The surface that this nanobody covered on bacterial 4-hydroxybenzoyl-CoA thioesterase was made mostly of β-strands, edged by loops and helical segments, with charged and hydrophobic side chains lying close together. All structures and outcomes here were predicted by computer from a modelled interface, and none was measured.

Target sequence: MTQPVPALEAVQKILDPVFPGLMGVRLLTLEPERVIAELVVRPDLCTVGGILHGGAYMAFADTLGAVGTLINMPQGKRTTTTDSSTKFISGARVNSAVTGESIALHRGRTTMVWQTTIRSAEGKLCAVVTQTQLILEA

Starting nanobody: ELQLVESGGGLVQAGGSLTVSCAASGFKFSNYFMHWSRQAPGKERELVATITVKGDALYADTVKGRFTISRDNAKNTLYLQMNSLKPEDTAMYYCARLNSPKAGKYYWGQGTQVTVSG

Modelled complex:
Amino acid sequence: MTQPVPALEAVQKILDPVFPGLMGVRLLTLEPERVIAELVVRPDLCTVGGILHGGAYMAFADTLGAVGTLINMPQGKRTTTTDSSTKFISGARVNSAVTGESIALHRGRTTMVWQTTIRSAEGKLCAVVTQTQLILEA
Amino acid sequence: ELQLVESGGGLVQAGGSLTVSCAASGFKFSNYFMHWSRQAPGKERELVATITVKGDALYADTVKGRFTISRDNAKNTLYLQMNSLKPEDTAMYYCARLNSPKAGKYYWGQGTQVTVSG
């Protein structure tokens, strides 16, 4: 039996005062096997030349994998990223938007594995990230 | 049903001002980033301005300082105030929101034409 998925706005409130909120991550879909979010490509998230910084792709994906784990793990646990691997494919222009879709590849008792696909507003594949989340006692 | 209906376009002299608006329905407007895009004949669609859930605005460099995006969540309405208009601003202007079930795709209105004559 799957646990009830937390309300999207409750999870968003957890993110808003910390780094994902600083970046401007906006959650759109929370499902046990899938998390979708949007990020606006502000100038201060870009590298020289006006495209989204590689680290911003990584931080965006890390947020989605952590959220995916949060909504699946038992109450009173915490999670941390132990591994993340990014394929950078294409740039996203300044003052545009990207979406991230994170799909659960594995939802275990102690680890979960997520693959996040990041696309531009036009649908262009920009990055693919695979990450492992460890589930720990609070 | 989800609808985005733009209005307020028209013919304007260079240097003039115009406000376009977008009436939204069929979704919780206040939960979404909202965007204005434009497409000139023969050109690719360009994202012009974005307003976040919290009301922060971002602008393409080509319009910064001249255009102002705003939202009225009580009326489910998005606005774009365009000042100091140039012939290069001539385009069909579209209100947009990200289509949540299909990552990487926008939901668009039908657009409103803005024509700037010099």
């Amino acid at each position: 039996m799957t646990q009830p998925v937390p309300a999207l706005e409750a999870v968003q409130k957890i993110l808003d005062p910390v780094f994902p909120g600083l970046m401007g991550v906006r959650l759109l879909t929370l499902e046990p096997e899938r998390v979708i979010a949007e990020l606006v490509v502000r100038p201060d998230l870009c590298t020289v030349g006006g495209i989204l910084h590689g680290g911003a792709y990584m931080a965006f994906a890390d947020t989605l994998g952590a959220v995916g784990t949060l909504i699946n793990m038992p109450q009173g646990k915490r999670t941390t990223t132990t591994d993340s691997s990014t394929k950078f494919i294409s740039g996203a222009r300044v003052n545009s938007a990207v979406t991230g879709e994170s799909i659960a590849l594995h939802r275990g008792r102690t680890t979960m594995v997520w693959q996040t696909t990041i696309r531009s507003a036009e649908g262009k594949l920009c990055a693919v990230v695979t990450q492992t989340q460890l589930i720990l006692e609070a | 049903e989800l609808q985005l209906v733009e209005s307020g376009g028209g013919l304007v002299q260079a240097g003039g001002s115009l406000t376009v608006s977008c009436a939204a329905s069929g979704f919780k407007f206040s939960n979404y980033f909202m965007h204005w895009s434009r497409q000139a004949p023969g050109k690719e669609r360009e994202l012009v301005a974005t307003i976040t859930v919290k009301g922060d605005a971002l602008y393409a460099d080509t319009v910064k300082g001249r255009f102002t995006i705003s939202r009225d969540n009580a009326k489910n309405t998005l606005y774009l105030q365009m000042n100091s208009l140039k012939p290069e601003d001539t385009a069909m202007y579209y209100c947009a929101r990200l289509n949540s079930p299909k990552a990487g795709k926008y939901y668009w209105g039908q657009g409103t034409q803005v024509t700037v004559s010099g």

Residues are numbered sequentially along each chain, without an antibody scheme. At the start, the binder's CDR1 lay over target R26, L28, E38 and V40, its CDR2 reached target R42 and N95, and its CDR3 extended toward target T99, E101 and A121. Each variant was made from the running best and compared with it.

The first variant, F to R at position 33 with G to L at position 104, ranked far worse. Binder F33 had rested against target R26, E38 and V40, while the backbone of G104 had hydrogen-bonded to target T99 and G123. The variant could not be placed reliably, so neither swap could be singled out.

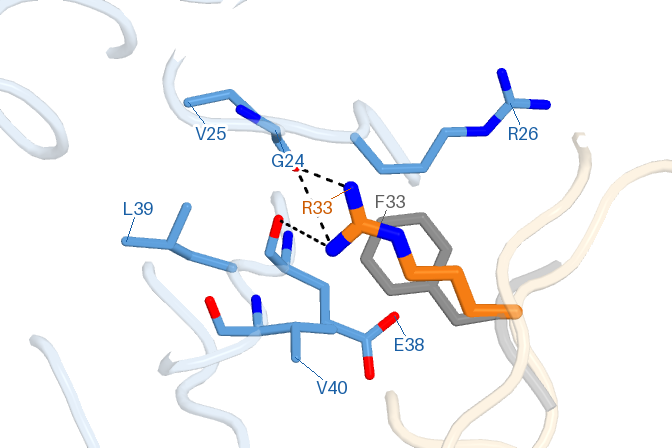
F to R at position 33 near target R26, E38 and V40, with the old side chain gray, the new one orange and target residues blue. Dashes in these pictures mark polar contacts in a single prediction; only those that persist from model to model count as bonds in the text.

Pairing Y to W at position 32 with L to Y at position 98 was computed to be strongly unfavorable. Both original residues had leaned on target L28, and no dependable pose remained. Two larger side chains may have crowded that patch.

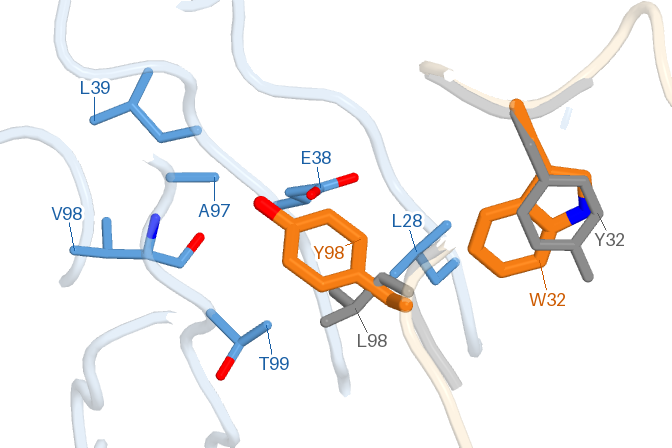
L to Y at position 98 and Y to W at position 32, laid onto the earlier pose near target L28, E38 and T99.

With T to I at position 50 and G to A at position 104, the design ranked much worse. Binder T50 had only grazed target V40, whereas G104 had supplied backbone hydrogen bonds. Both swaps added bulk, but the resulting pose was too uncertain to show a cause.

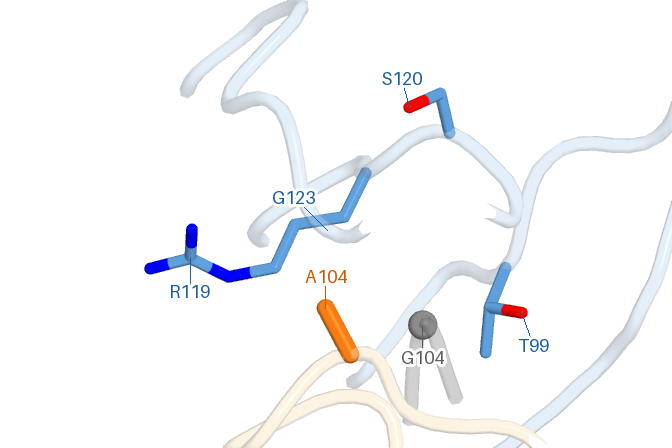
G to A at position 104 near target T99, R119, S120 and G123.

On its own, N to E at position 31 ranked worse. Binder N31 had bonded to target R26 through the backbone. A glutamate might have attracted that arginine or been repelled by nearby target E9, but no trustworthy pose emerged to test either idea.

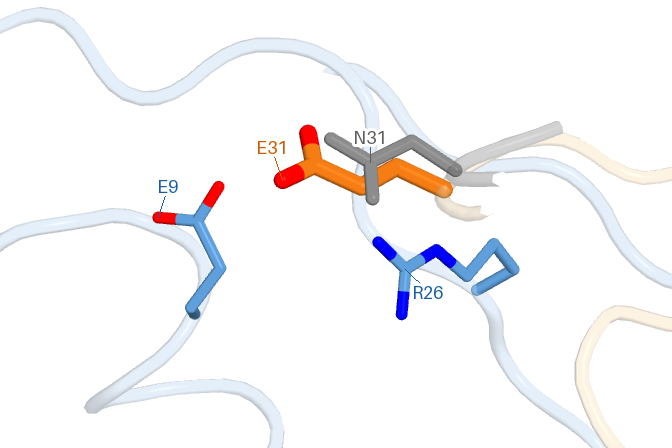
N to E at position 31 near target E9 and R26.

The swap of L to A at position 98 was computed to be strongly favorable and became the running best. The CDR3 leucine had pressed against target L28, E38 and T99. Alanine only brushed them, and binder Y106 gained packing against target T99. Leucine was probably too bulky here, and trimming it may have let the loop settle closer to the strands.

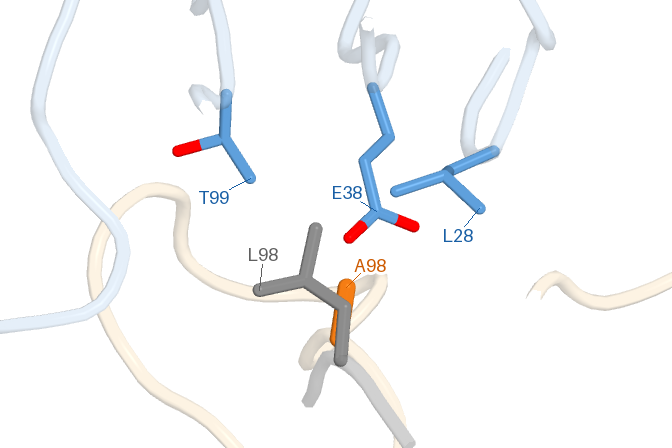
L to A at position 98 near target L28, E38 and T99.

Combining F to Y at position 33 with H to V at position 35 gave a variant that ranked far worse. Binder H35 had hydrogen-bonded to target E38, which a valine side chain cannot do. That loss was a plausible cause, though the pose was uncertain and the ring at position 33 had changed too.

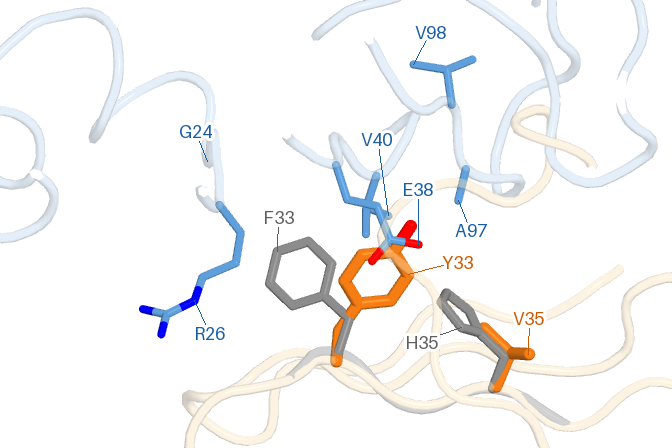
F to Y at position 33 and H to V at position 35, laid onto the earlier pose near target R26, E38 and V40.

Changing N to S at position 99 left the ranking about the same, and the swap was not kept. The asparagine had no consistent partner, and serine merely skimmed target L28. Packing against target T99 passed from binder Y106 to A103, apparently an even trade.

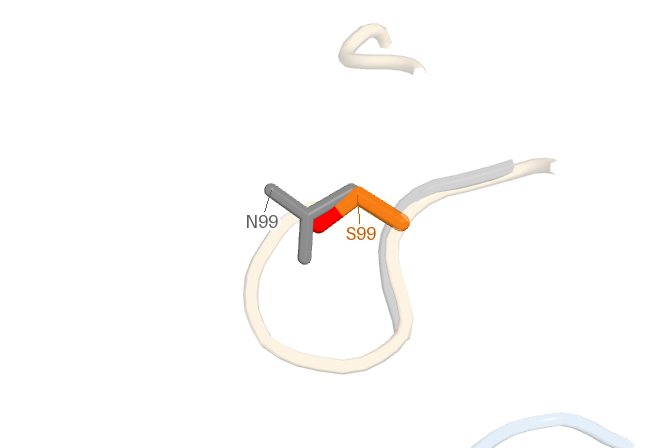
N to S at position 99, with no target residue close enough to draw.

A variant carrying T to W at position 52 and Y to T at position 106 ranked far worse and had no reliable placement. Binder T52 had lightly touched target V40, while Y106 had hydrogen-bonded to target E38 and covered T99 and A121. Threonine was probably too short to do the tyrosine's job, although the bulky tryptophan could also have interfered.

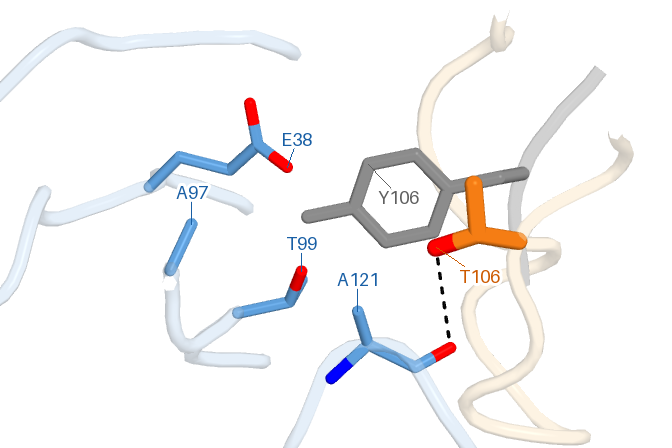
Y to T at position 106 near target E38, T99 and A121.

Together, T to I at position 50 and Y to W at position 106 were computed to be highly unfavorable. Tryptophan kept an aromatic ring but lacked the hydroxyl suited to target E38, and isoleucine added bulk near target V40. Without a credible pose, their effects could not be separated.

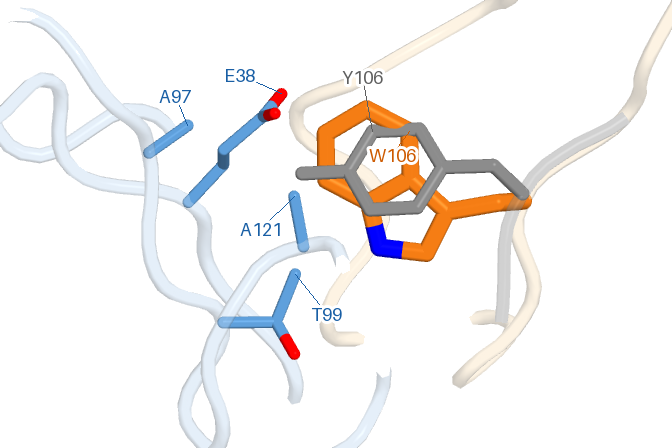
Y to W at position 106, laid onto the earlier pose near target E38, T99 and A121.

Taken alone, F to Y at position 33 ranked worse. The ring still lay against target R26, E38 and V40, and it gained a hydrogen bond to the backbone of target G24. Binder T50 now packed against target V40, but Y106 lost its packing against target T99. A new hydrogen bond does not always repay the cost of removing water from a hydroxyl, which may have been the case here.

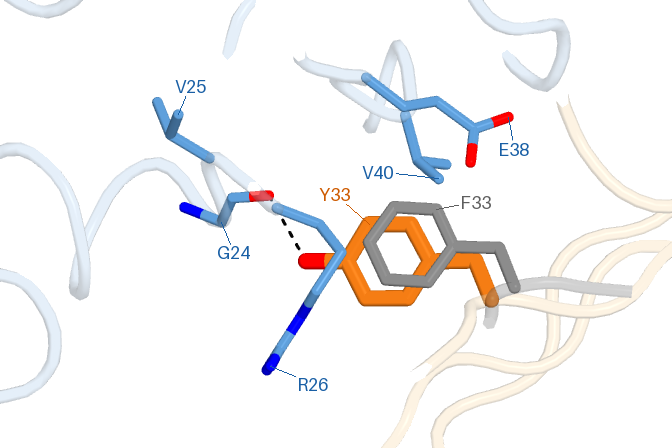
F to Y at position 33 near target G24, R26, E38 and V40.

Little changed in the ranking with Y to L at position 32 and G to T at position 104, so the running best stood. Contact with target L28 thinned, and threonine gave up the backbone bond to target T99 for glancing contacts with R119, S120 and G123. New packing of binder A103 against target I36, and of binder W108 against target A121, may have compensated. Glycine was therefore not indispensable in this setting.

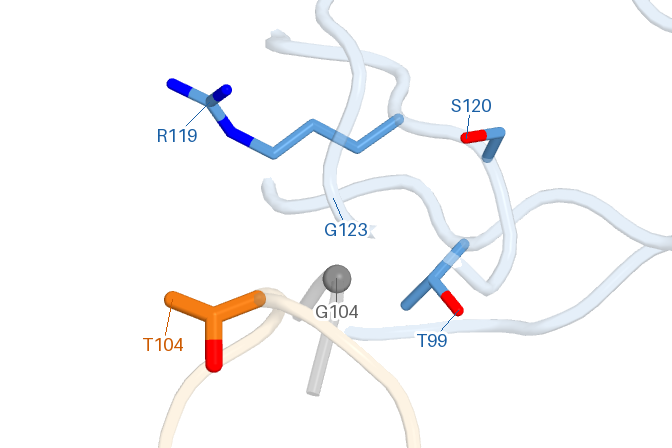
G to T at position 104 near target T99, R119, S120 and G123.

The variant with F to N at position 33 and L to Y at position 58 ranked better, and both swaps were carried forward. Asparagine exchanged the ring's packing for a hydrogen bond to target E38. In CDR2, tyrosine kept the leucine's contacts with target V40, R42 and N95 and also reached P43. Binder T50, A98 and A103 gained packing against target V40, L28 and I36, respectively, while Y106 drew away from target T99. Either the amide beside a carboxylate or the ring against a proline could have helped.

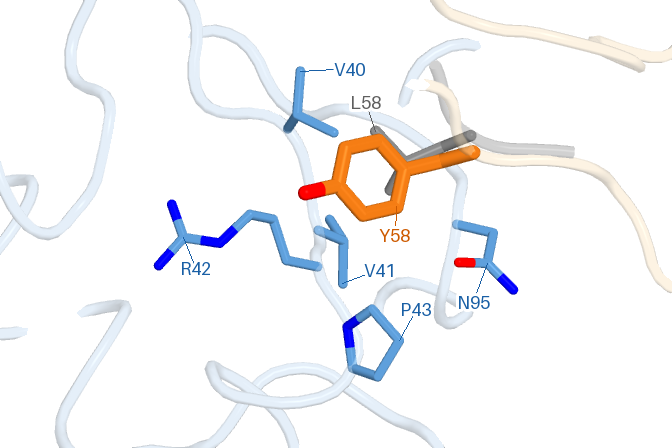
L to Y at position 58 near target V40, R42, P43 and N95.

Introducing N to Y at position 33 with P to H at position 101 was computed to be roughly neutral, and neither was retained. Tyrosine traded the bond to target E38 for ring packing and a bond to the backbone of target G24, while histidine preserved the backbone bond to target R34. Binder A103 gained contacts as T50, Y58 and A98 lost some, perhaps in balance.

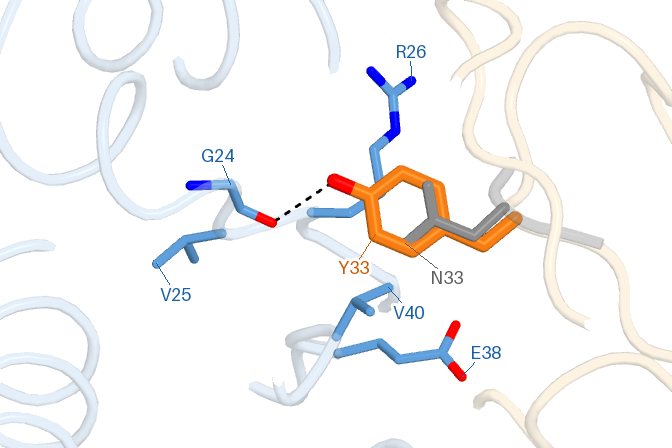
N to Y at position 33 near target G24, R26, E38 and V40.

The swap of K to S at position 105 ranked about level and was set aside. Neither residue engaged the target steadily, consistent with a CDR3 side chain that contributed little to recognition.

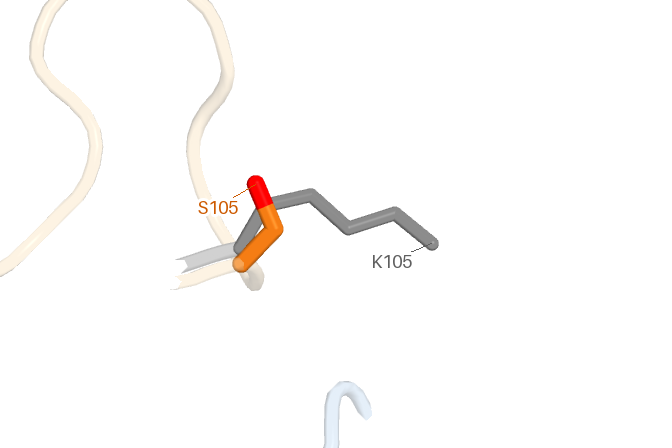
K to S at position 105, with no target residue close enough to draw.

After Y to N at position 59, the ranking hardly moved and the running best remained. The hydrogen bond to target N95 survived, presumably because it used the binder's backbone. Binder A103 lost its packing against target I36 at no evident cost.

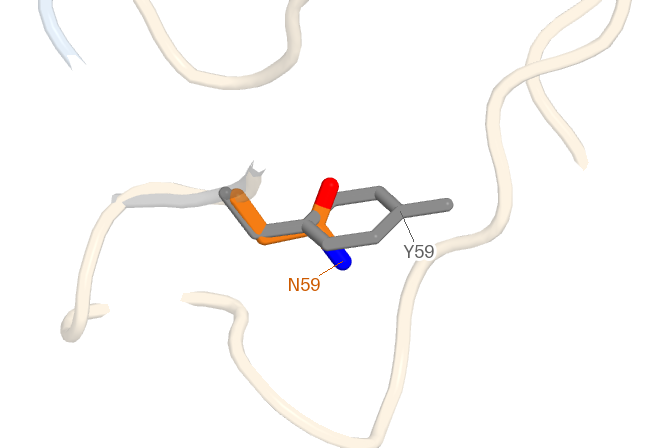
Y to N at position 59, with no target residue close enough to draw.

In CDR3, P to R at position 101 with A to V at position 103 was computed to be favorable and gave a new running best. Arginine kept the backbone bond to target R34. Alanine had touched target I36 and E101, whereas valine spread over target T99, G100, E101 and R119, and binder A98 lost its packing against target L28. The valine's broader footprint was a plausible explanation, but neither swap was tried alone.

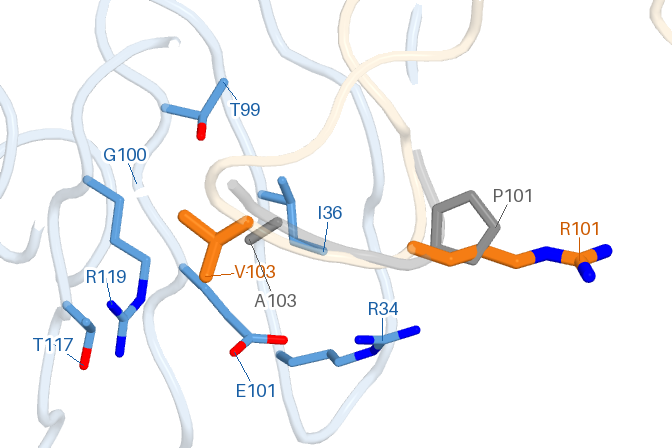
A to V at position 103 and P to R at position 101 near target R34, T99, E101 and R119.

A variant with Y to I at position 32 and V to D at position 53 ranked about the same and was not adopted. Aspartate replaced packing against target R26 with a salt bridge, binder K54 paired with target D16, and binder N31 packed against target E9. However, isoleucine scarcely reached target L28, binder S100 lost its packing there, and binder K28 lost its salt bridge to target E9. The gains and losses seemed to cancel.

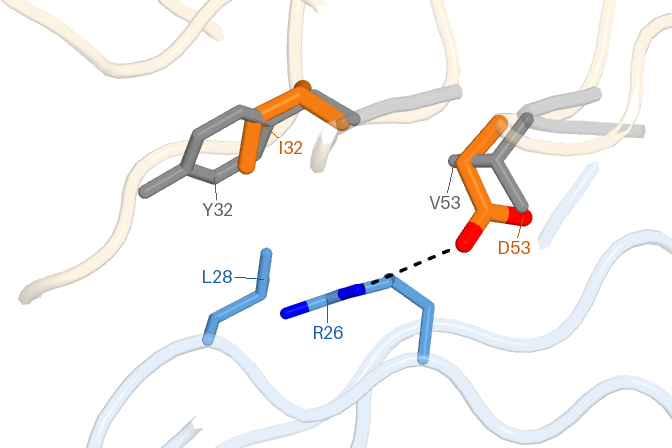
V to D at position 53 and Y to I at position 32 near target R26 and L28.

The best design overall carried F to N at position 33, L to Y at position 58, L to A at position 98, P to R at position 101 and A to V at position 103. It ranked far better than the start, and its interface was predicted with confidence.

Final nanobody: ELQLVESGGGLVQAGGSLTVSCAASGFKFSNYNMHWSRQAPGKERELVATITVKGDAYYADTVKGRFTISRDNAKNTLYLQMNSLKPEDTAMYYCARANSRKVGKYYWGQGTQVTVSG

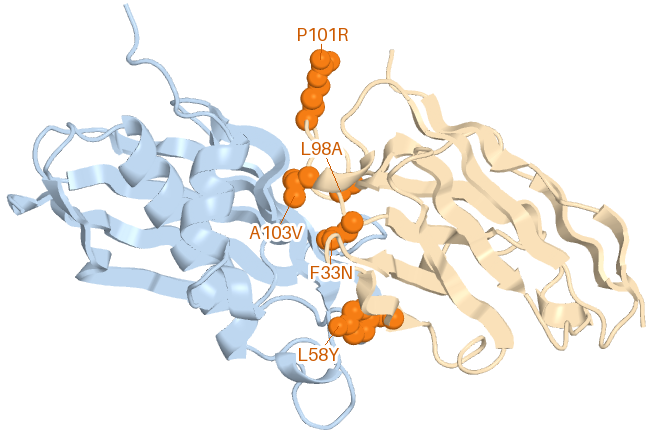
The whole final complex, with the target pale blue, the binder pale orange and side chains that differ from the start as orange spheres.

The predictions favored a binder that surrounded target E38 with hydrogen-bonding side chains, here N33, H35 and Y106, and kept position 98 small, the only gain traced to a single swap. They also favored, as parts of paired swaps, an aromatic ring at position 58 over target V40, R42 and P43, and a compact hydrophobic residue at position 103 against target T99 to E101. Backbone bonds from binder positions 31, 59, 101 and 104 supported the interface, while positions 59, 99 and 105 tolerated the small polar replacements tried. The predictions disfavored leucine at position 98, glutamate at position 31 and tyrosine in place of phenylalanine at position 33, along with every pair of swaps that replaced H35 or Y106 or put isoleucine at position 50.